# Reading a nanobody interface on FdhD

The surface this nanobody covers on FdhD, a bacterial sulfur carrier protein, is formed by helices, strands and the loops between them. It mixes charged side chains with hydrophobic patches and a stretch of accessible backbone.

Target sequence: MTPKDSFLCDVLEYSAGAFAETSISAIAEIPLAIYLNGRKVIRLLCTGKDPEALAVGFLKSEGFLKDRNDLIEIEVEEKSRSLCVHISAHCPPFSEDAAGGSVILGSSGGAGFDKNPDPVSEINPHSDLKVSAEEILFLMRELDGRSELFRVTGGCHNAALCEPGRILIFCEDLGRHNAIDMICGKCFLEDIDTRDKLIVTTGRIGSEILVKALRIGVSVLASRSAATRLSIHLARKTGMTLIGYVRKNRLTVYNHAGRIKGIS

Starting nanobody: QVKLQESGGGLVQPGESLTLSCAVSVRISSLKRVGWYRQAPGKQREMVASISITDRLTYLDSVKGRFTVSRDNTKNTVKLQMNSLKPEDTAIYYCNAVRIYGGQDVDYWGQGTQVTVSS

Computed backbone of the complex, before any changes:
């Protein structure tokens, strides 16, 4: 049984100089624990949508899983107020101490990086993908137009896997890291080649989001929001095309890496 | 182990509609794809419609625009809405699911439900 991703709440709305009683929708927070081979990896908060994709995507984007042949089985345990996803896979063991504390919201915590034999610095996007500024602006408008949950709650983040000119996979969750992980999980489970694809998202691009994009295997990452200094540094070091502040008719290119049409 | 049970087959007149339903014993969100195949007497089983975990839809050309596949993750059901039925749609319709198990794509099948469209 899948939990609801939003709930009606009675509120007061101030408008035209007065308060009035009304109802709004508020986004849900559902605890999700992810287990790998019987050991808890992380506890995070999510909307409860597509927990299989979220869990597999988290493990892939954090470097615990490399390809589909590693995955043995996925089992979801539904509880009255929470979810557990139990994943069986062929992978090196990990220490629970390295997984971090009790709640890590979409974070990679030091453990995933320290235990992964494939360091992020060795991931170099080698795609011949080219996109125009207009294509990126269009994809962001399409992303904004797709979210019913954001439209009614204002409390979620969106992400999409795209080709130039169209969205292929759309995901949303209360956490920006979770939306990226759900894309990763769906690509992993459906065996989608990400090399000539791009990700557009609504949230700020911190270093952990950049690392996830690298492990997903995309070459272009664009956001409505800003990127941090460390994410810009990592993008320039690895060759990831990184774009932020995507608006109606403007965007900022932090690193083009030869993939933006009209830049020499 | 994935168990699939079809329902909704029957005898209809040309131009009429039917809805097939498939109850799935596992979470549909854990499956790579679900869909419908059919087999007419003397013919090979053929894919009719499928929907993937990313909601990518695939249809047999001869049913495009008439049939709609959908899934309900809450009820763990897959449905096939069949409109404007023709005598050539007469077949046994099978629910299909694809699950990743042991690193492999594994197909699961229902028992089938008969759809007969009068000539």
């Amino acid at each position: 049984m899948t939990p609801k991703d939003s709930f009606l709440c009675d509120v007061l709305e101030y408008s035209a100089g007065a308060f009035a009683e009304t109802s709004i929708s508020a986004i849900a927070e559902i605890p999700l624990a992810i287990y790998l081979n019987g050991r808890k990896v992380i506890r995070l908060l999510c909307t409860g949508k597509d927990p299989e994709a979220l869990a597999v995507g988290f493990l892939k984007s954090e470097g615990f899983l490399k390809d589909r042949n590693d995955l043995i089985e996925i089992e979801v345990e539904e509880k009255s107020r929470s979810l557990c996803v139990h994943i069986s896979a062929h992978c090196p063991p990990f220490s629970e101490d390295a997984a971090g504390g009790s709640v890590i919201l979409g974070s990679s915590g030091g453990a995933g990086f320290d235990k992964n034999p494939d360091p992020v610095s060795e991931i170099n996007p080698h795609s011949d993908l080219k996109v125009s500024a207009e294509e990126i602006l269009f994809l962001m408008r399409e992303l904004d137009g797709r979210s019913e949950l954001f439209r009614v709650t204002g409390g979620c983040h969106n992400a999409a896997l795209c080709e130039p000119g169209r969205i292929l996979i759309f995901c949303e969750d209360l956490g920006r890291h979770n939306a990226i992980d759900m894309i990763c999980g769906k690509c992993f489970l459906e065996d989608i080649d990400t090399r000539d694809k791009l990700i557009v998202t609504t949230g700020r691009i911190g270093s952990e989001i950049l690392v996830k994009a690298l492990r997903i295997g995309v070459s272009v990452l664009a956001s409505r929001s800003a990127a941090t200094r460390l994410s810009i540094h990592l993008a320039r070091k690895t060759g990831m095309t990184l774009i932020g502040y995507v608006r109606k008719n403007r965007l900022t290119v932090y690193n083009h890496a030869g993939r933006i049409k009209g830049i020499s | 182990q994935v168990k699939l049970q079809e329902s909704g087959g029957g005898l209809v007149q040309p131009g009429e509609s039917l809805t097939l339903s498939c109850a799935v014993s596992v979470r549909i969100s854990s499956l790579k794809r679900v869909g419908w195949y059919r087999q007419a007497p003397g013919k090979q089983r053929e894919m009719v419609a499928s929907i993937s975990i990313t909601d990518r839809l695939t249809y047999l050309d001869s049913v495009k625009g008439r049939f709609t596949v959908s899934r309900d993750n809450t009820k763990n059901t897959v449905k096939l809405q069949m409109n404007s039925l023709k005598p050539e749609d007469t077949a046994i319709y099978y629910c299909n699911a694809v699950r990743i198990y042991g690193g492999q794509d594994v197909d699961y099948w229902g028992q089938g439900t008969q759809v007969t469209v009068s000539s």

Numbering runs sequentially along each chain, not by an antibody scheme. All structures and outcomes here come from computational predictions, not from measurements. Each mutant is compared with the parent sequence, meaning the best design up to that point.

## CDR1 and CDR2 edges with the CDR3 tip

The first mutant combines Arg27 to Lys with Gly103 to Leu, and it is expected to be a much weaker binder. In the parent sequence, Arg27 forms salt bridges with target Glu52 and Glu78, while Gly103 makes a backbone hydrogen bond with target Leu71. The mutant cannot be placed reliably on FdhD, and either substitution could be responsible. Neither is kept.

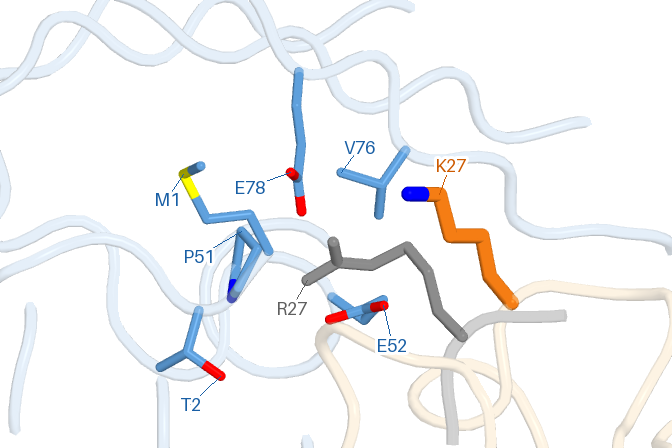
Arg27 to Lys near target Glu52, Val76 and Glu78, with the old side chain in gray, the new one in orange and target residues in blue. The close-ups each come from a single predicted structure, whose polar contacts are dashed; the text counts only contacts that most of the models share.

Ser52 to Val together with Gly103 to Glu underperforms in silico. Valine lacks the hydroxyl with which binder Ser52 bonds to target Glu190, and glutamate adds bulk and charge where the binder meets target Leu71. Both are plausible costs, but there is no trustworthy pose to check them against. The parent sequence stays.

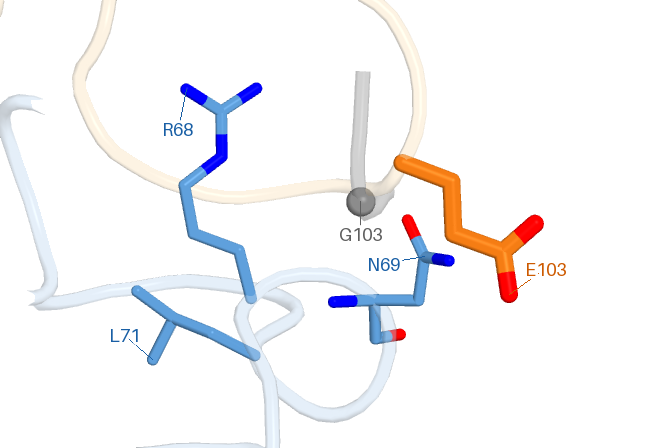
Gly103 to Glu, laid onto the earlier design's pose, beside target Arg68, Asn69 and Leu71.

## CDR3 around target Leu71

Ile100 to Leu is expected to enhance affinity. Isoleucine rests against target Arg68 and Leu189, whereas leucine keeps Arg68 and trades Leu189 for Leu71 and Phe188. The two side chains are the same size, so moving the branch one carbon outward probably gives a better fit to this hydrophobic patch. Leu100 is carried forward.

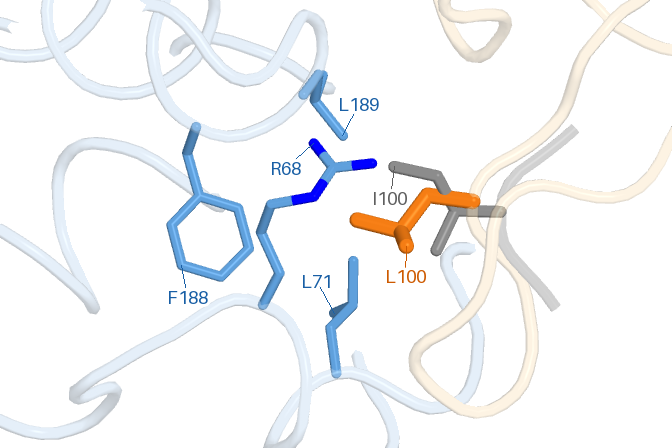
Ile100 to Leu among target Arg68, Leu71, Phe188 and Leu189.

Changing Leu100 to Phe gives a weaker predicted binder. The ring still touches target Arg68 and Leu71, but the contact with Phe188 disappears. A larger, flat side chain apparently follows this surface less well, so leucine remains.

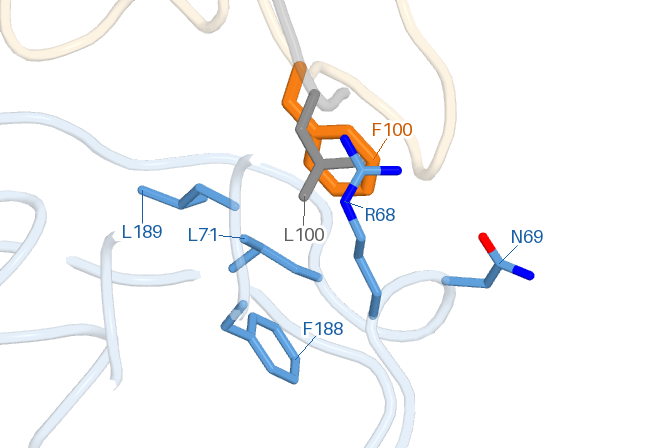
Leu100 to Phe with target Arg68, Leu71 and Phe188.

Gly102 to Trp is expected to reduce affinity. The backbone hydrogen bond to target Ile72 survives, and the indole adds packing against that residue, but neighboring binder Tyr101 loses contact with target Glu73. The bulky ring may disturb the loop more than it helps, and it is dropped.

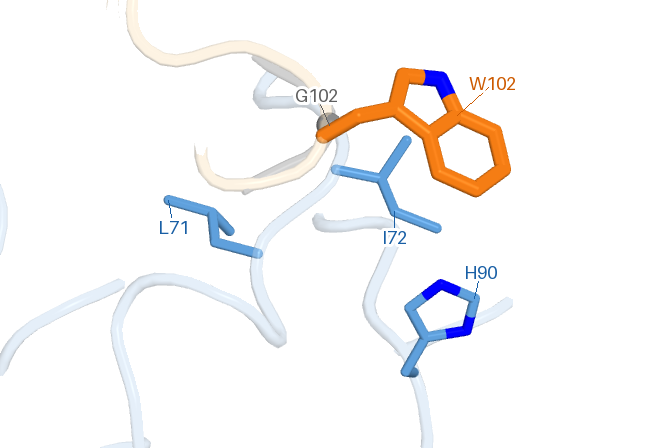
Gly102 to Trp beside target Leu71, Ile72 and His90.

## CDR2 at target Glu190

Ser52 to Asn underperforms badly in silico and is discarded. The serine both hydrogen bonds to target Glu190 and sits against it, while the mutant has no dependable binding pose. Asparagine can also donate hydrogen bonds, which suggests that its longer reach or different geometry is the problem.

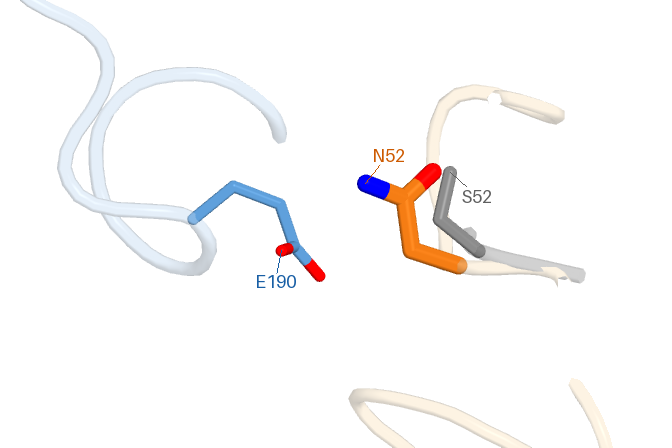
Ser52 to Asn next to target Glu190.

## The CDR1 and CDR3 contacts

Pairing Ser30 to His with Gly103 to Leu is expected to reduce affinity sharply. Binder Ser30 normally lies against target Glu52, and binder Gly103 bonds to the backbone of target Leu71. With both small residues enlarged, no convincing complex emerges. Crowding at either site could explain that, and neither substitution is retained.

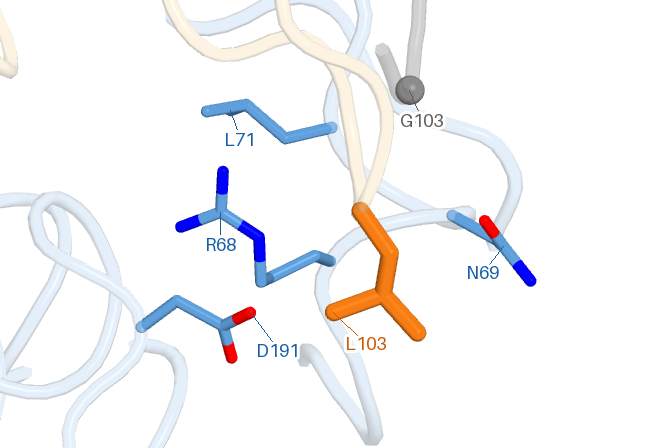
Gly103 to Leu, laid onto the earlier design's pose, near target Arg68, Asn69, Leu71 and Asp191.

With Leu100 to Tyr, the nanobody is expected to bind much more weakly. Tyrosine gains a hydrogen bond to the backbone of target Arg68 and still touches Arg68 and Leu71, but, like phenylalanine, it misses Phe188. Binder Lys32 also leaves target Glu190, and binder Gly103 loses its backbone bond. The new polar contact seems poor compensation, so Leu100 stays.

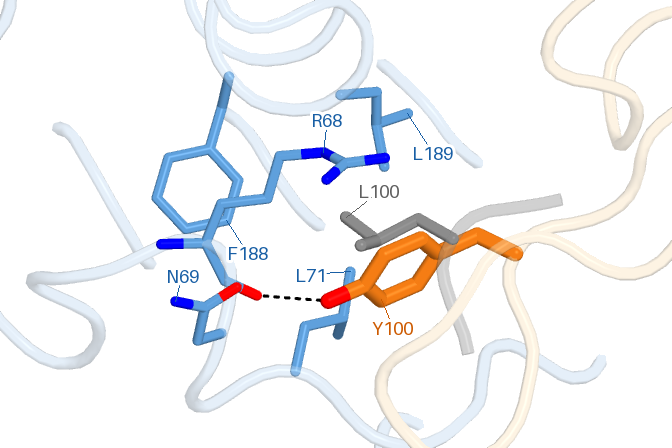
Leu100 to Tyr among target Arg68, Asn69, Leu71 and Phe188.

Arg27 to Lys, now on its own, falls far below the parent sequence in silico. Arginine lies against target Glu52 and Val76 and bridges Glu52 and Glu78, whereas the lysine mutant cannot be positioned with confidence. Since the charge is unchanged, the broad guanidinium group probably matters because it can engage both carboxylates. Arg27 is kept.

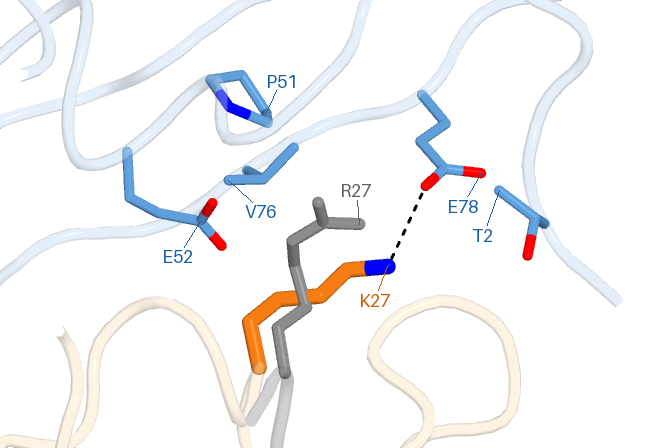
Arg27 to Lys facing target Glu52, Val76 and Glu78.

Gly103 to Trp is predicted to cause a large loss of affinity. Glycine's backbone pairs with that of target Leu71, and with tryptophan no reliable pose is found. This single substitution suggests that the site has little room, or needs a backbone conformation that favors glycine. The parent sequence is unchanged.

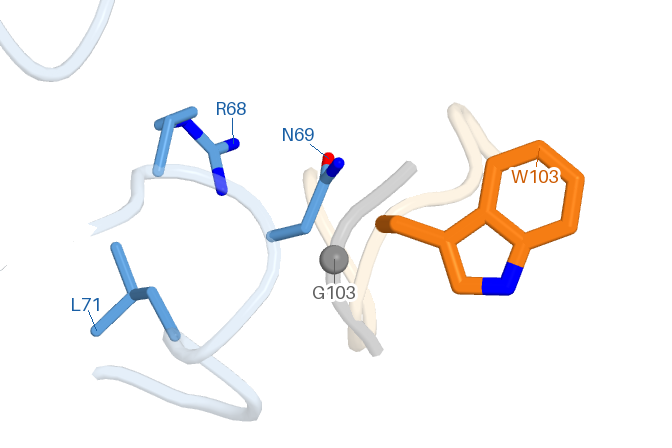
Gly103 to Trp near target Arg68, Asn69 and Leu71.

## The helix under CDR2 and the strand beside CDR3

Ser52 to Thr outperforms the parent sequence in silico and is carried forward. Threonine makes the same hydrogen bond and packing contact with target Glu190 as serine, so the contacts do not explain the gain. Its extra methyl group may help hold the hydroxyl in place.

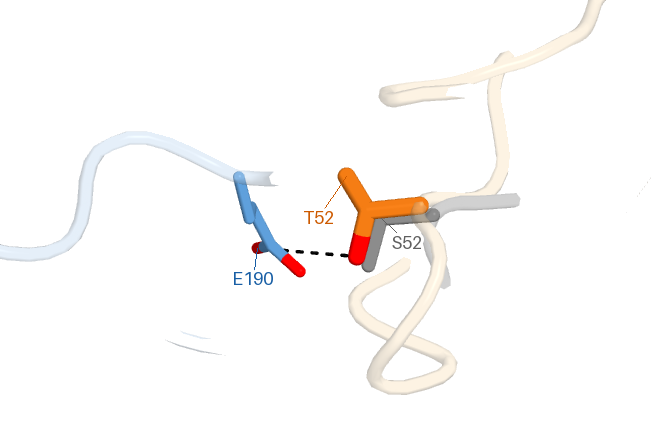
Ser52 to Thr beside target Glu190.

Thr52 to Pro is expected to give a far weaker binder. Proline still touches target Glu190 but cannot donate the hydrogen bond. Binder Ile53 also loses target Glu190, binder Leu100 loses target Phe188, and the salt bridge from binder Arg99 to target Glu73 breaks. Such scattered losses suggest a shift across the interface, and Thr52 remains.

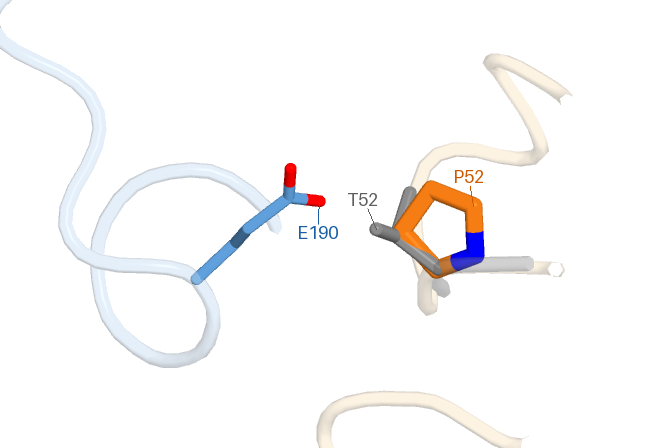
Thr52 to Pro beside target Glu190.

Leu100 to Tyr combined with Gly102 to Arg underperforms by a wide margin in silico. Tyrosine hydrogen bonds to target Arg68 and Asn69 but again lacks the Phe188 contact. Arginine leans on target Ile72 without the backbone bond that glycine makes, and binder Lys32 loses target Glu190. Tyrosine already fares poorly alone, so arginine's share is unclear. Both are dropped.

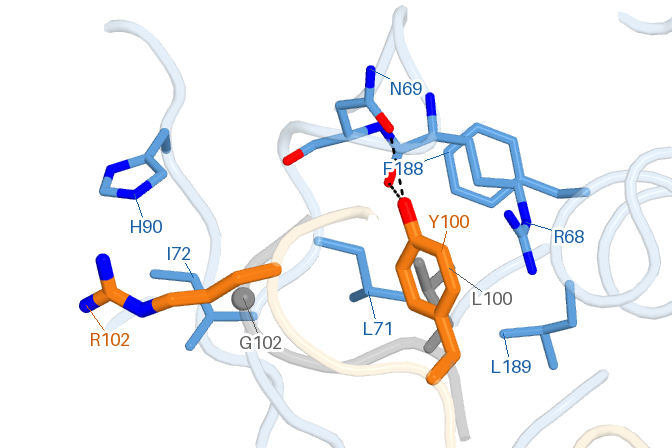
Leu100 to Tyr and Gly102 to Arg with target Arg68, Asn69, Leu71, Ile72 and Phe188.

Ile53 to Leu combined with Gly102 to Lys is expected to be a stronger binder. Binder position 53 keeps target Leu189 and exchanges Glu190 for Lys186, whose long aliphatic stem may suit leucine. Lys102 preserves the backbone bond to target Ile72, although binder Arg99 loses its salt bridge to target Glu73. Neither substitution is tested alone, so the gain belongs to the pair, and both are kept.

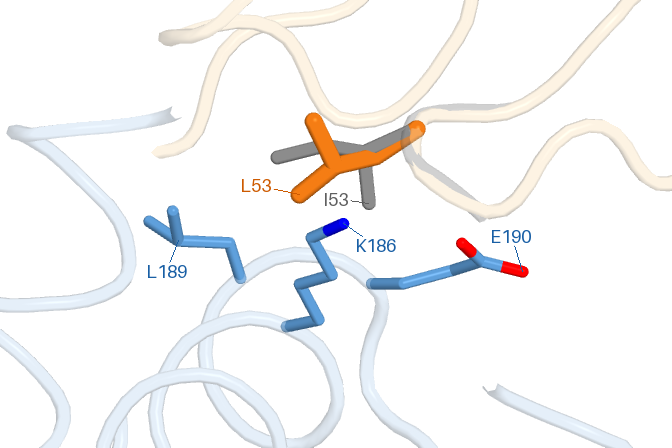
Ile53 to Leu against target Lys186, Leu189 and Glu190.

## The whole interface

The best design carries Ser52 to Thr, Ile53 to Leu, Ile100 to Leu and Gly102 to Lys. It far outperforms the starting nanobody in silico, and its interface is predicted with confidence.

Final nanobody: QVKLQESGGGLVQPGESLTLSCAVSVRISSLKRVGWYRQAPGKQREMVASITLTDRLTYLDSVKGRFTVSRDNTKNTVKLQMNSLKPEDTAIYYCNAVRLYKGQDVDYWGQGTQVTVSS

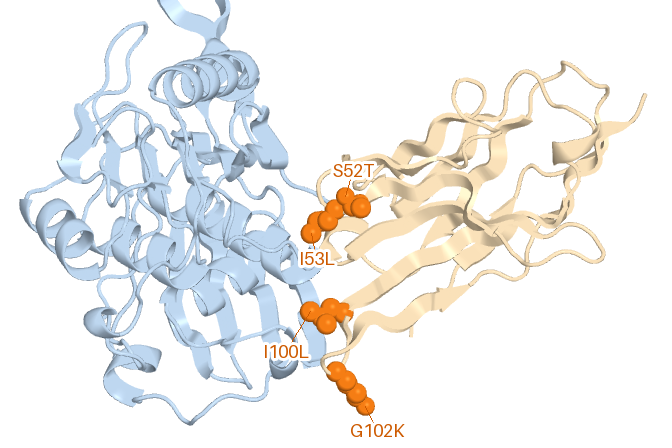
The final complex, with the target in pale blue, the binder in pale orange and side chains that differ from the start as orange spheres.

In CDR1, the predictions favor arginine at position 27 to span target Glu52 and Glu78, with binder Ser29 and Ser30 also meeting Glu52. In CDR2, they favor a small hydroxyl side chain at position 52, preferably threonine, which joins binder Thr54 and Arg56 around target Glu190. Binder Leu53 covers the same helix, though its benefit is seen only alongside Lys102.

In CDR3, the preferred arrangement has leucine at position 100 reaching target Leu71 and Phe188, while binder Asp105 pairs with target Arg68. Binder positions 102 and 103 bond through their backbones to target Ile72 and Leu71, with lysine acceptable at 102 and glycine favored at 103.

The predictions argue against lysine at binder position 27, asparagine or proline at 52, aromatic rings at 100, and tryptophan at 102 or 103. On this surface they favor modest changes of shape that preserve the existing hydrogen bonds.